User: The target is an invasion associated locus B family protein from Rhizobiaceae: MPVSRLIIALVALFYNTAPAFSADCVKWKAEVWDVEGGRAMTAHICQPAKGNDREALLYVQCGEPGKLVLNYDDGGRGDPPGGNPEWNGPAVISTGDQSQEETLSYQAMDGILFLPFGSDSAVLAMLKSGSQITVAPKDAAFKTVSFPLSGSTAALSKLIASCARN
The starting design is an antibody Fv, numbered sequentially along each chain: VH: EVQLVQSGAEVKKPGESLKISCQAFGYEYNNNAIEWIRQMPGQGLEWIGLILIEDGETNYNENFKGQATLSADKSSSTAYLQWSSLKASDTAMYFCARWPNNLAERNIEAYWGQGTMVTVSS VL: DVVMTQTPLSLPVTPGEPASISCTSGQSLVNYPGFTSVHWYLQKPGQSPKLLIYKVSYRTSGVPDRFSGSGSGTDFTLKISRVEAEDVGVYFCSQSSVSQMTFGQGTKLEIK

A model of the two together, with the target as the first chain:
Amino acid sequence: MPVSRLIIALVALFYNTAPAFSADCVKWKAEVWDVEGGRAMTAHICQPAKGNDREALLYVQCGEPGKLVLNYDDGGRGDPPGGNPEWNGPAVISTGDQSQEETLSYQAMDGILFLPFGSDSAVLAMLKSGSQITVAPKDAAFKTVSFPLSGSTAALSKLIASCARN
Amino acid sequence: EVQLVQSGAEVKKPGESLKISCQAFGYEYNNNAIEWIRQMPGQGLEWIGLILIEDGETNYNENFKGQATLSADKSSSTAYLQWSSLKASDTAMYFCARWPNNLAERNIEAYWGQGTMVTVSS
Amino acid sequence: DVVMTQTPLSLPVTPGEPASISCTSGQSLVNYPGFTSVHWYLQKPGQSPKLLIYKVSYRTSGVPDRFSGSGSGTDFTLKISRVEAEDVGVYFCSQSSVSQMTFGQGTKLEIK
Repeated sequence: MPVSRLIIALVALFYNTAPAFSADCVKWKAEVWDVEGGRAMTAHICQPAKGNDREALLYVQCGEPGKLVLNYDDGGRGDPPGGNPEWNGPAVISTGDQSQEETLSYQAMDGILFLPFGSDSAVLAMLKSGSQITVAPKDAAFKTVSFPLSGSTAALSKLIASCARN
Repeated sequence: EVQLVQSGAEVKKPGESLKISCQAFGYEYNNNAIEWIRQMPGQGLEWIGLILIEDGETNYNENFKGQATLSADKSSSTAYLQWSSLKASDTAMYFCARWPNNLAERNIEAYWGQGTMVTVSS
Repeated sequence: DVVMTQTPLSLPVTPGEPASISCTSGQSLVNYPGFTSVHWYLQKPGQSPKLLIYKVSYRTSGVPDRFSGSGSGTDFTLKISRVEAEDVGVYFCSQSSVSQMTFGQGTKLEIK
């Protein structure tokens, strides 16, 4: 489970229902997350949990100089295909009538998929355009999830402004 | 050409307030963080705080909370440092600085303003 | 606050010889995703500071390759392989996060 979402527990307003940390999954935010071994400015959006699934997350953090890292948690079990902790494979990232095939890599610590990308990447442009973005891994181990894009340009701008410094 | 241009030198008395400006030229302002740093005469650097231009979020050196206030005006590409209730020990050169865009890989540059000398004396 | 300690505070160097400046943090520095936000600046006489190296080892545009940075954990080093007259000034290290930035005391490099 993403540990970084737990900083929201301090702002949860009430608990009359099972989703204790239900955040507003309508608009992108950029904020500092507490993660294993540090703190990271994170531009993020979620989809609410359904039934017994966890909420899905799409989030961007600073990478190597000149890069950002897209992180995708489909809300599922997070097991790697064939038990391979170094798995990577194709996914289609799409918004409106635009799509891009990318190779996502499995991250065993959190059971999520990730993709480093640069300023000239179609992924960056897609995160800023349209009303939603869909991440569709081709392997059946991972779910396809669509996320709203409201507020994404502002959240990404705040993240990018912090990256060289942090 | 990227530049940060600060307002001119100021002479103040203890107890007075300060407002200095830092105007940016030559780049996309909203994608940057502006930080403020001061340097007392003949001494090292002391961080005051930062402002993230896109949403105005600020972070301050704990020692200056309640004294320093950072703000920005996106339409004029200008950041401000306000300081309440100056003391003689606040005499320093005050700099604004911006960090480079992380996505400009081989052209990472940081720019500092020319500095604003603030002298606080009775 | 994270204390950054520079040594030496004064560094006279003969032109053409190497120079090394050390910066030690009071605690291990952590930056997700796995980067350390330690930076080096040069303040030439009468000028504003300028960023030389960011995130330990990355040179900014226009910085000659005779400048290099290294380090991890708590110990960081700026090296100048051959000092030139234009390198005179005060060198600062810093660490940064979204909530804090702290500087070393400075190292004055002089030609002897």
How does it sit?

Model: Both chains meet the target's C-terminal helix, with several side chains around target Arg165. VH CDR-H2 faces target Lys158, while VL reaches the target's Gly63 to Pro65 stretch. All structures and binding effects here are computed and would need experimental confirmation.

User: Assuming the VL S96G variant were built, would it beat the starting design?

Model: Probably not; it is predicted to fall far short. Ser96 in CDR-L3 rests against target Arg165 and hydrogen-bonds to its backbone. Glycine has no hydroxyl to offer, and no reliable pose emerges.

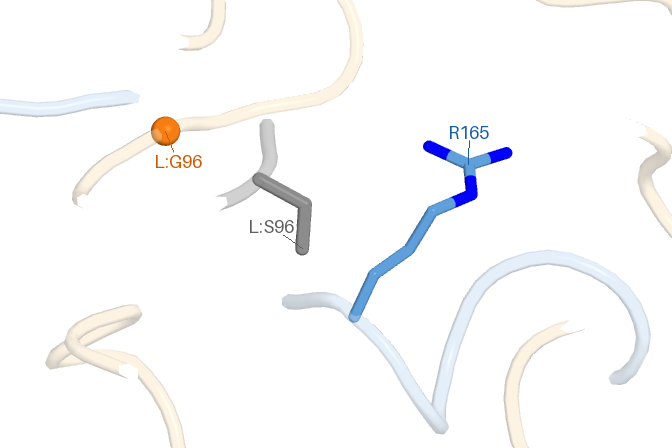
VL S96G beside target Arg165, with the old side chain gray, the new orange and target residues blue. These views use one predicted model apiece and draw its polar contacts as dashes; the discussion ignores those that don't recur across predictions.

User: Identify the impact of VH L103A on binding.

Model: Predicted strength decreases. Leu103 in CDR-H3 nestles among target Gly66, Lys67, Leu68, Ser119 and Ile160. Alanine is probably too small to fill that space, and the binder's placement becomes uncertain.

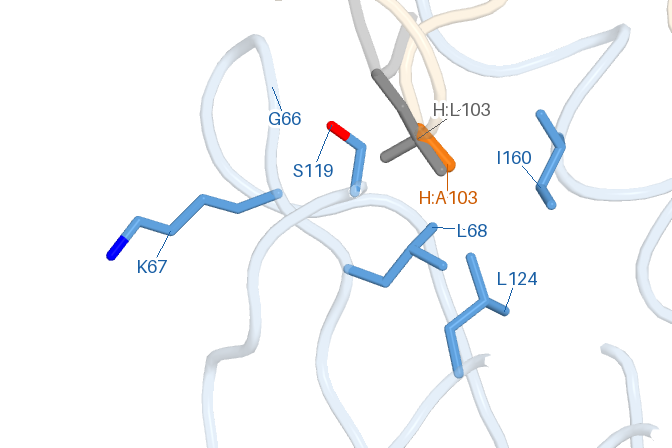
VH L103A among target Gly66, Lys67, Leu68, Ser119, Leu124 and Ile160.

User: Pick the word for VH R106G's binding: stronger or weaker?

Model: Neither; it is predicted to be about equal. Neither residue makes lasting target contact from this CDR-H3 position, though VH Glu54 stops leaning on target Ser157. The change is not kept.

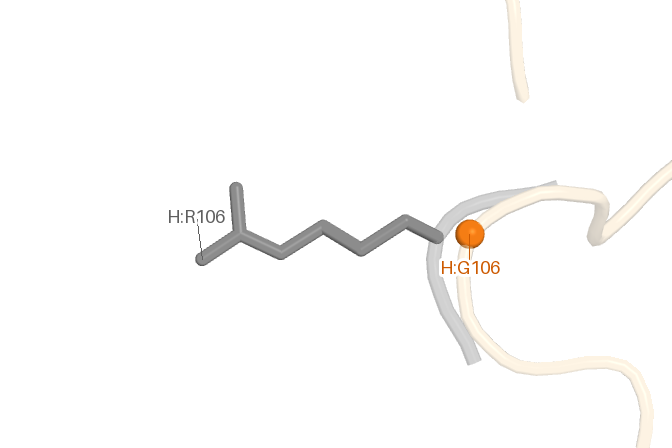
VH R106G, with no target residue near enough to draw.

User: Can you tell me whether VH L103N damages the interface?

Model: Yes, predicted binding suffers, and the pose is unresolved. Asparagine is near leucine's size, but brings a polar amide toward target Leu68 and Ile160. Together with alanine, this suggests the site needs both bulk and hydrophobicity.

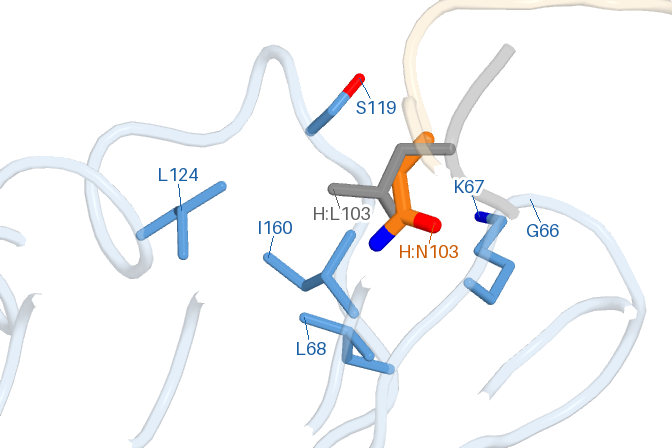
VH L103N amid target Gly66, Lys67, Leu68, Ser119, Leu124 and Ile160.

User: After VH E35Q, does the binder hold the target more or less tightly?

Model: Less tightly, the prediction suggests. VH Glu35 in CDR-H1 forms a salt bridge with target Arg165. Glutamine keeps the shape without the charge, which may be why no dependable pose appears.

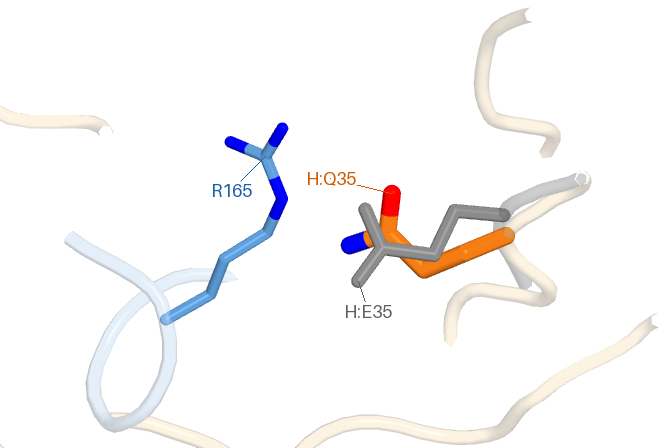
VH E35Q near target Arg165, overlaid on the earlier design's pose.

User: Is VL Y58G predicted to bind more strongly?

Model: No, more weakly, with an uncertain placement. Tyr58 in CDR-L2 lies against target Pro65. Aromatic rings pair well with proline, and glycine removes that surface.

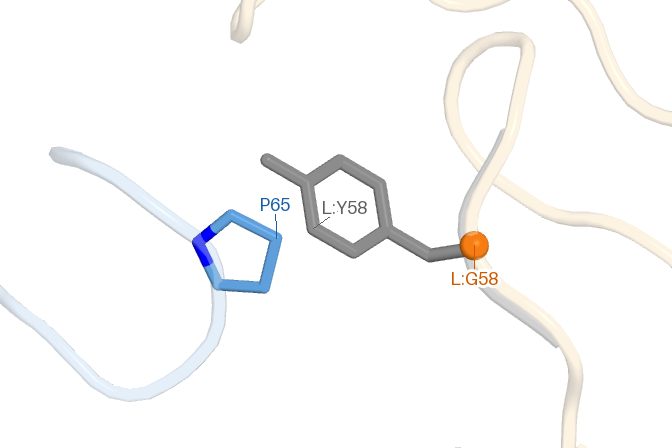
VL Y58G near target Pro65, overlaid on the earlier design's pose.

User: Would a VH D55E variant beat the working design?

Model: Probably not; it is expected to fall short. Asp55 in CDR-H2 forms a salt bridge with target Lys158. Glutamate keeps the charge yet yields no trustworthy pose, so its extra length may fit poorly.

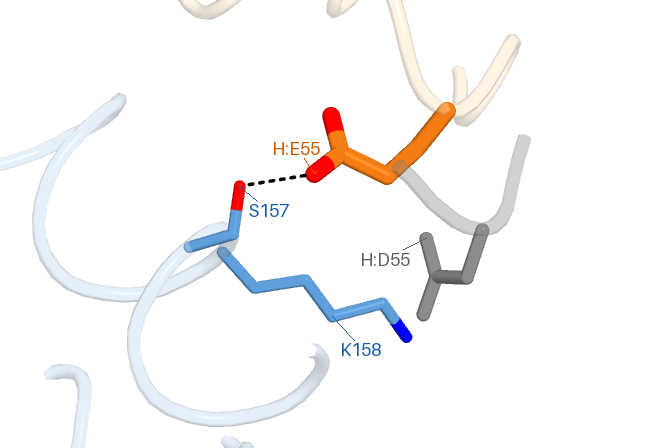
VH D55E beside target Ser157 and Lys158.

User: What impact does VL S37R have?

Model: Computed binding strength decreases, and the complex is poorly defined. Ser37 in CDR-L1 touches target Asn166 and hydrogen-bonds to its backbone. Arginine may crowd that spot, and brings positive charge near target Arg165.

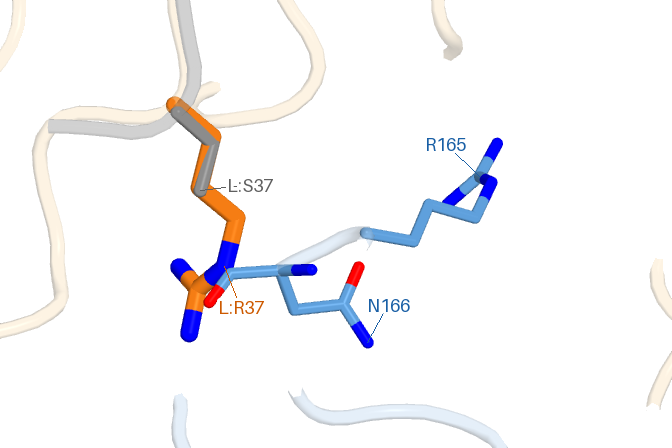
VL S37R near target Arg165 and Asn166, overlaid on the earlier design's pose.

User: Stronger or weaker for VH L52Y?

Model: Much stronger, by prediction. Leu52 in CDR-H2 touches only target Lys158, while tyrosine also reaches Met41 and Ser162, plausibly filling spare room beside the helix. VH Leu50 and VL Ser37 gain contact with target Arg165, although VH Glu54 and VL Tyr32 lose some packing. This becomes the working design.

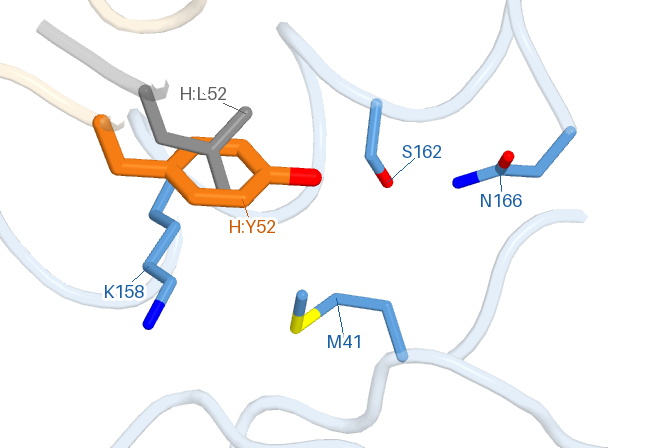
VH L52Y among target Met41, Lys158, Ser162 and Asn166.

User: Does VH Y52K harm the interface?

Model: Yes, predicted binding suffers badly, and no convincing pose remains. Lysine gives up the ring's broad contact and puts positive charge beside target Lys158, both likely costs. Tyr52 stays.

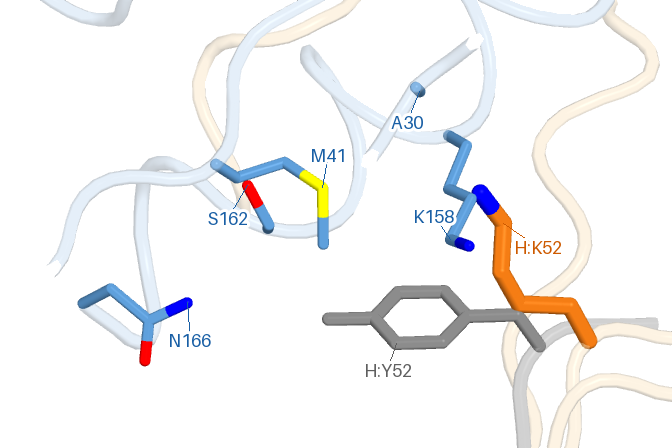
VH Y52K near target Ala30, Met41, Lys158, Ser162 and Asn166, overlaid on the earlier design's pose.

User: After VH A104D, is binding tighter or looser?

Model: Tighter, as modelled. Neither residue at this CDR-H3 position steadily touches the target, so direct contact doesn't explain it. Elsewhere, VH Glu54 and the backbone of VH Asn30 gain hydrogen bonds to target Ser157, and VH Tyr52 reaches target Ala161, suggesting an indirect effect. Asp104 joins Tyr52 in the working design.

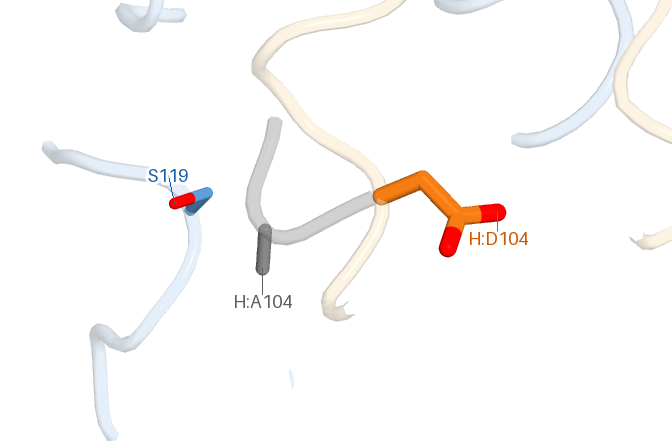
VH A104D near target Ser119.

User: Is VH E57D predicted to bind more strongly?

Model: No, it appears comparable. Both acids lie against target Lys158 and form a salt bridge with it, so this CDR-H2 position seems to accept either length. Glu57 stays.

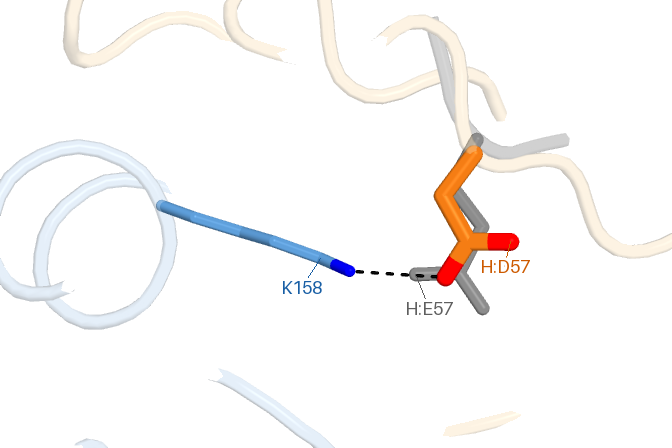
VH E57D beside target Lys158.

User: If VH N101Y were built, would it outdo the working design?

Model: Probably not; predicted binding is weaker. Asn101 in CDR-H3 only grazes target Ile160, while tyrosine presses against Ile160 and Ala164. But VH Pro100 loses target Ala164, and VH Glu54 loses target Ser157. The ring may displace its neighbors, outweighing new VL hydrogen bonds.

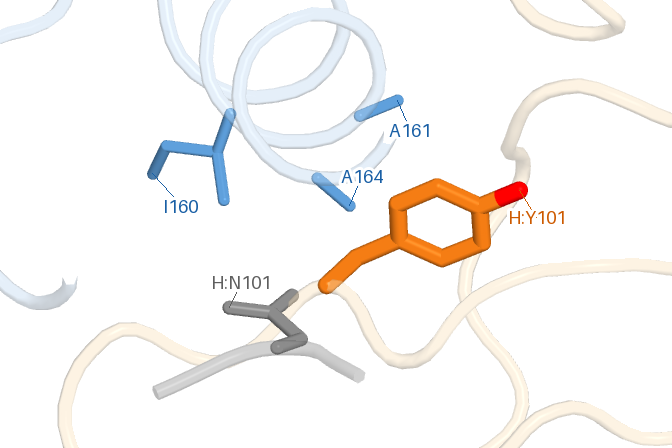
VH N101Y beside target Ile160, Ala161 and Ala164.

User: Identify the effect of VH P100E.

Model: Predicted strength drops sharply. Pro100 sits against target Ala164, which glutamate only brushes. Despite some new packing elsewhere, VH Asn30 and Glu54 lose their hydrogen bonds to target Ser157. Proline probably both shapes CDR-H3 and suits this small nonpolar patch.

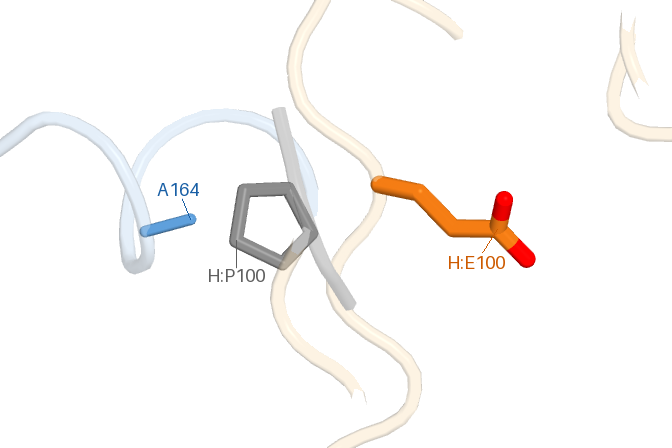
VH P100E beside target Ala164.

User: Which word fits VL F35K, stronger or weaker?

Model: Weaker, by prediction. Phe35 in CDR-L1 covers target Gly63 and Glu64. Lysine trades that for a salt bridge with Glu64, and the same two hydrogen bonds to target Ser157 vanish. The charge pair apparently cannot replace a flat ring, even with added contacts at target Arg165.

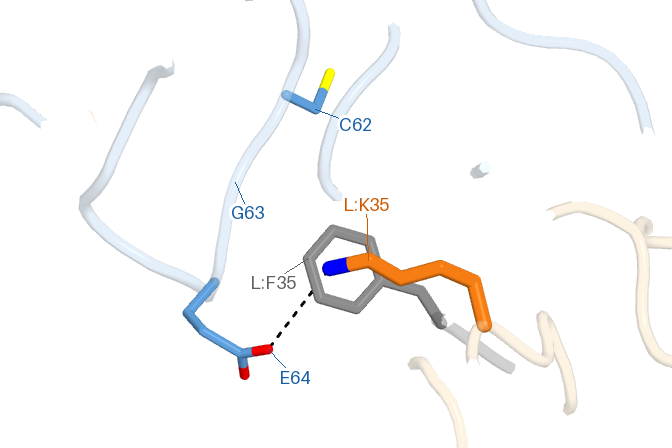
VL F35K beside target Cys62, Gly63 and Glu64.

User: Could you tell me whether VL K55I hurts the interface?

Model: Yes, modelled binding suffers greatly. Lys55 in CDR-L2 hydrogen-bonds to the backbone of target Cys163 and Asn166, where a positive group suits the helix's end. Isoleucine cannot make those bonds and only skims target Pro65.

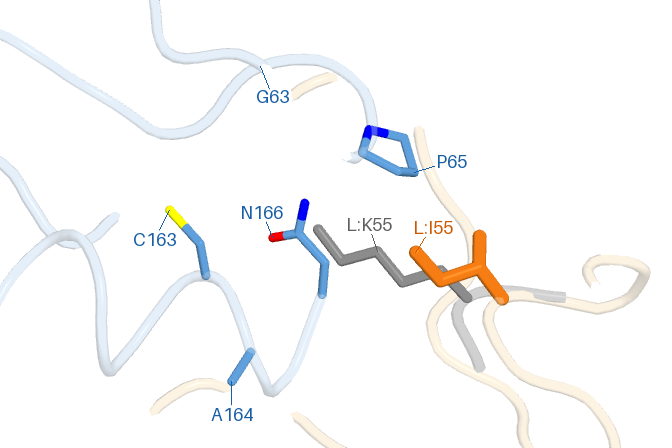
VL K55I near target Gly63, Pro65, Cys163, Ala164 and Asn166.

User: After VH E35L, is the hold tighter or looser?

Model: Far looser, the prediction suggests, with no settled pose. Leucine cannot form the salt bridge with target Arg165. As with glutamine, losing the negative charge is the likely cause.

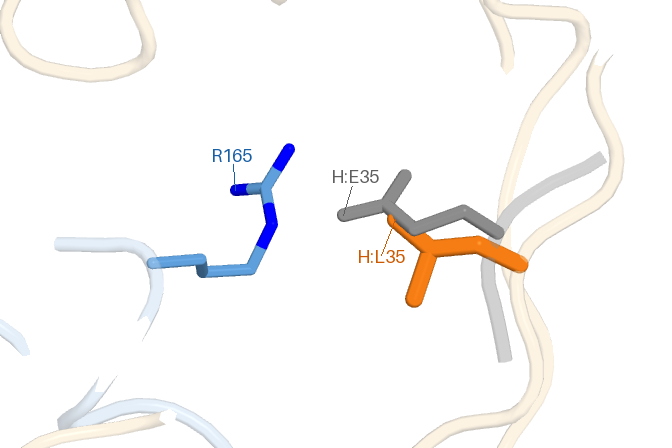
VH E35L near target Arg165, overlaid on the earlier design's pose.

User: Which design is best overall, and what does this target want?

Model: The best carries VH L52Y and A104D, and is predicted to bind far better than the start, with a confidently modelled interface: VH: EVQLVQSGAEVKKPGESLKISCQAFGYEYNNNAIEWIRQMPGQGLEWIGLIYIEDGETNYNENFKGQATLSADKSSSTAYLQWSSLKASDTAMYFCARWPNNLDERNIEAYWGQGTMVTVSS VL: DVVMTQTPLSLPVTPGEPASISCTSGQSLVNYPGFTSVHWYLQKPGQSPKLLIYKVSYRTSGVPDRFSGSGSGTDFTLKISRVEAEDVGVYFCSQSSVSQMTFGQGTKLEIK

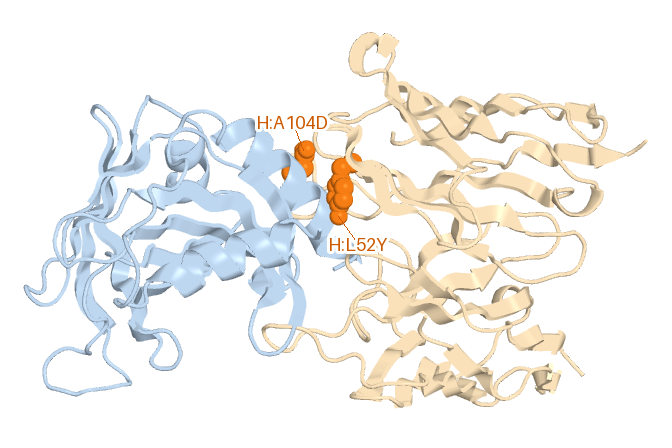
The final complex, target pale blue and binder pale orange, with changed side chains as orange spheres.

The predictions favor surrounding the target's C-terminal helix. Its Arg165 wants an acid at VH 35 and serine at VL 96, while the nearby backbone suits lysine at VL 55 and a small polar residue at VL 37. Target Lys158 pairs with aspartate at VH 55 and either acid at VH 57, alongside tyrosine at VH 52.

They also favor leucine at VH 103, proline at VH 100, and aromatic rings at VL 35 and 58. Aspartate at VH 104 seems to help indirectly, and hydrogen bonds to target Ser157 look worth preserving.

They argue against neutralizing VH 35, placing positive charge beside target Lys158 or Arg165, shrinking VH 103 or making it polar, and adding a bulky ring at VH 101. A new contact can cost more elsewhere than it gains.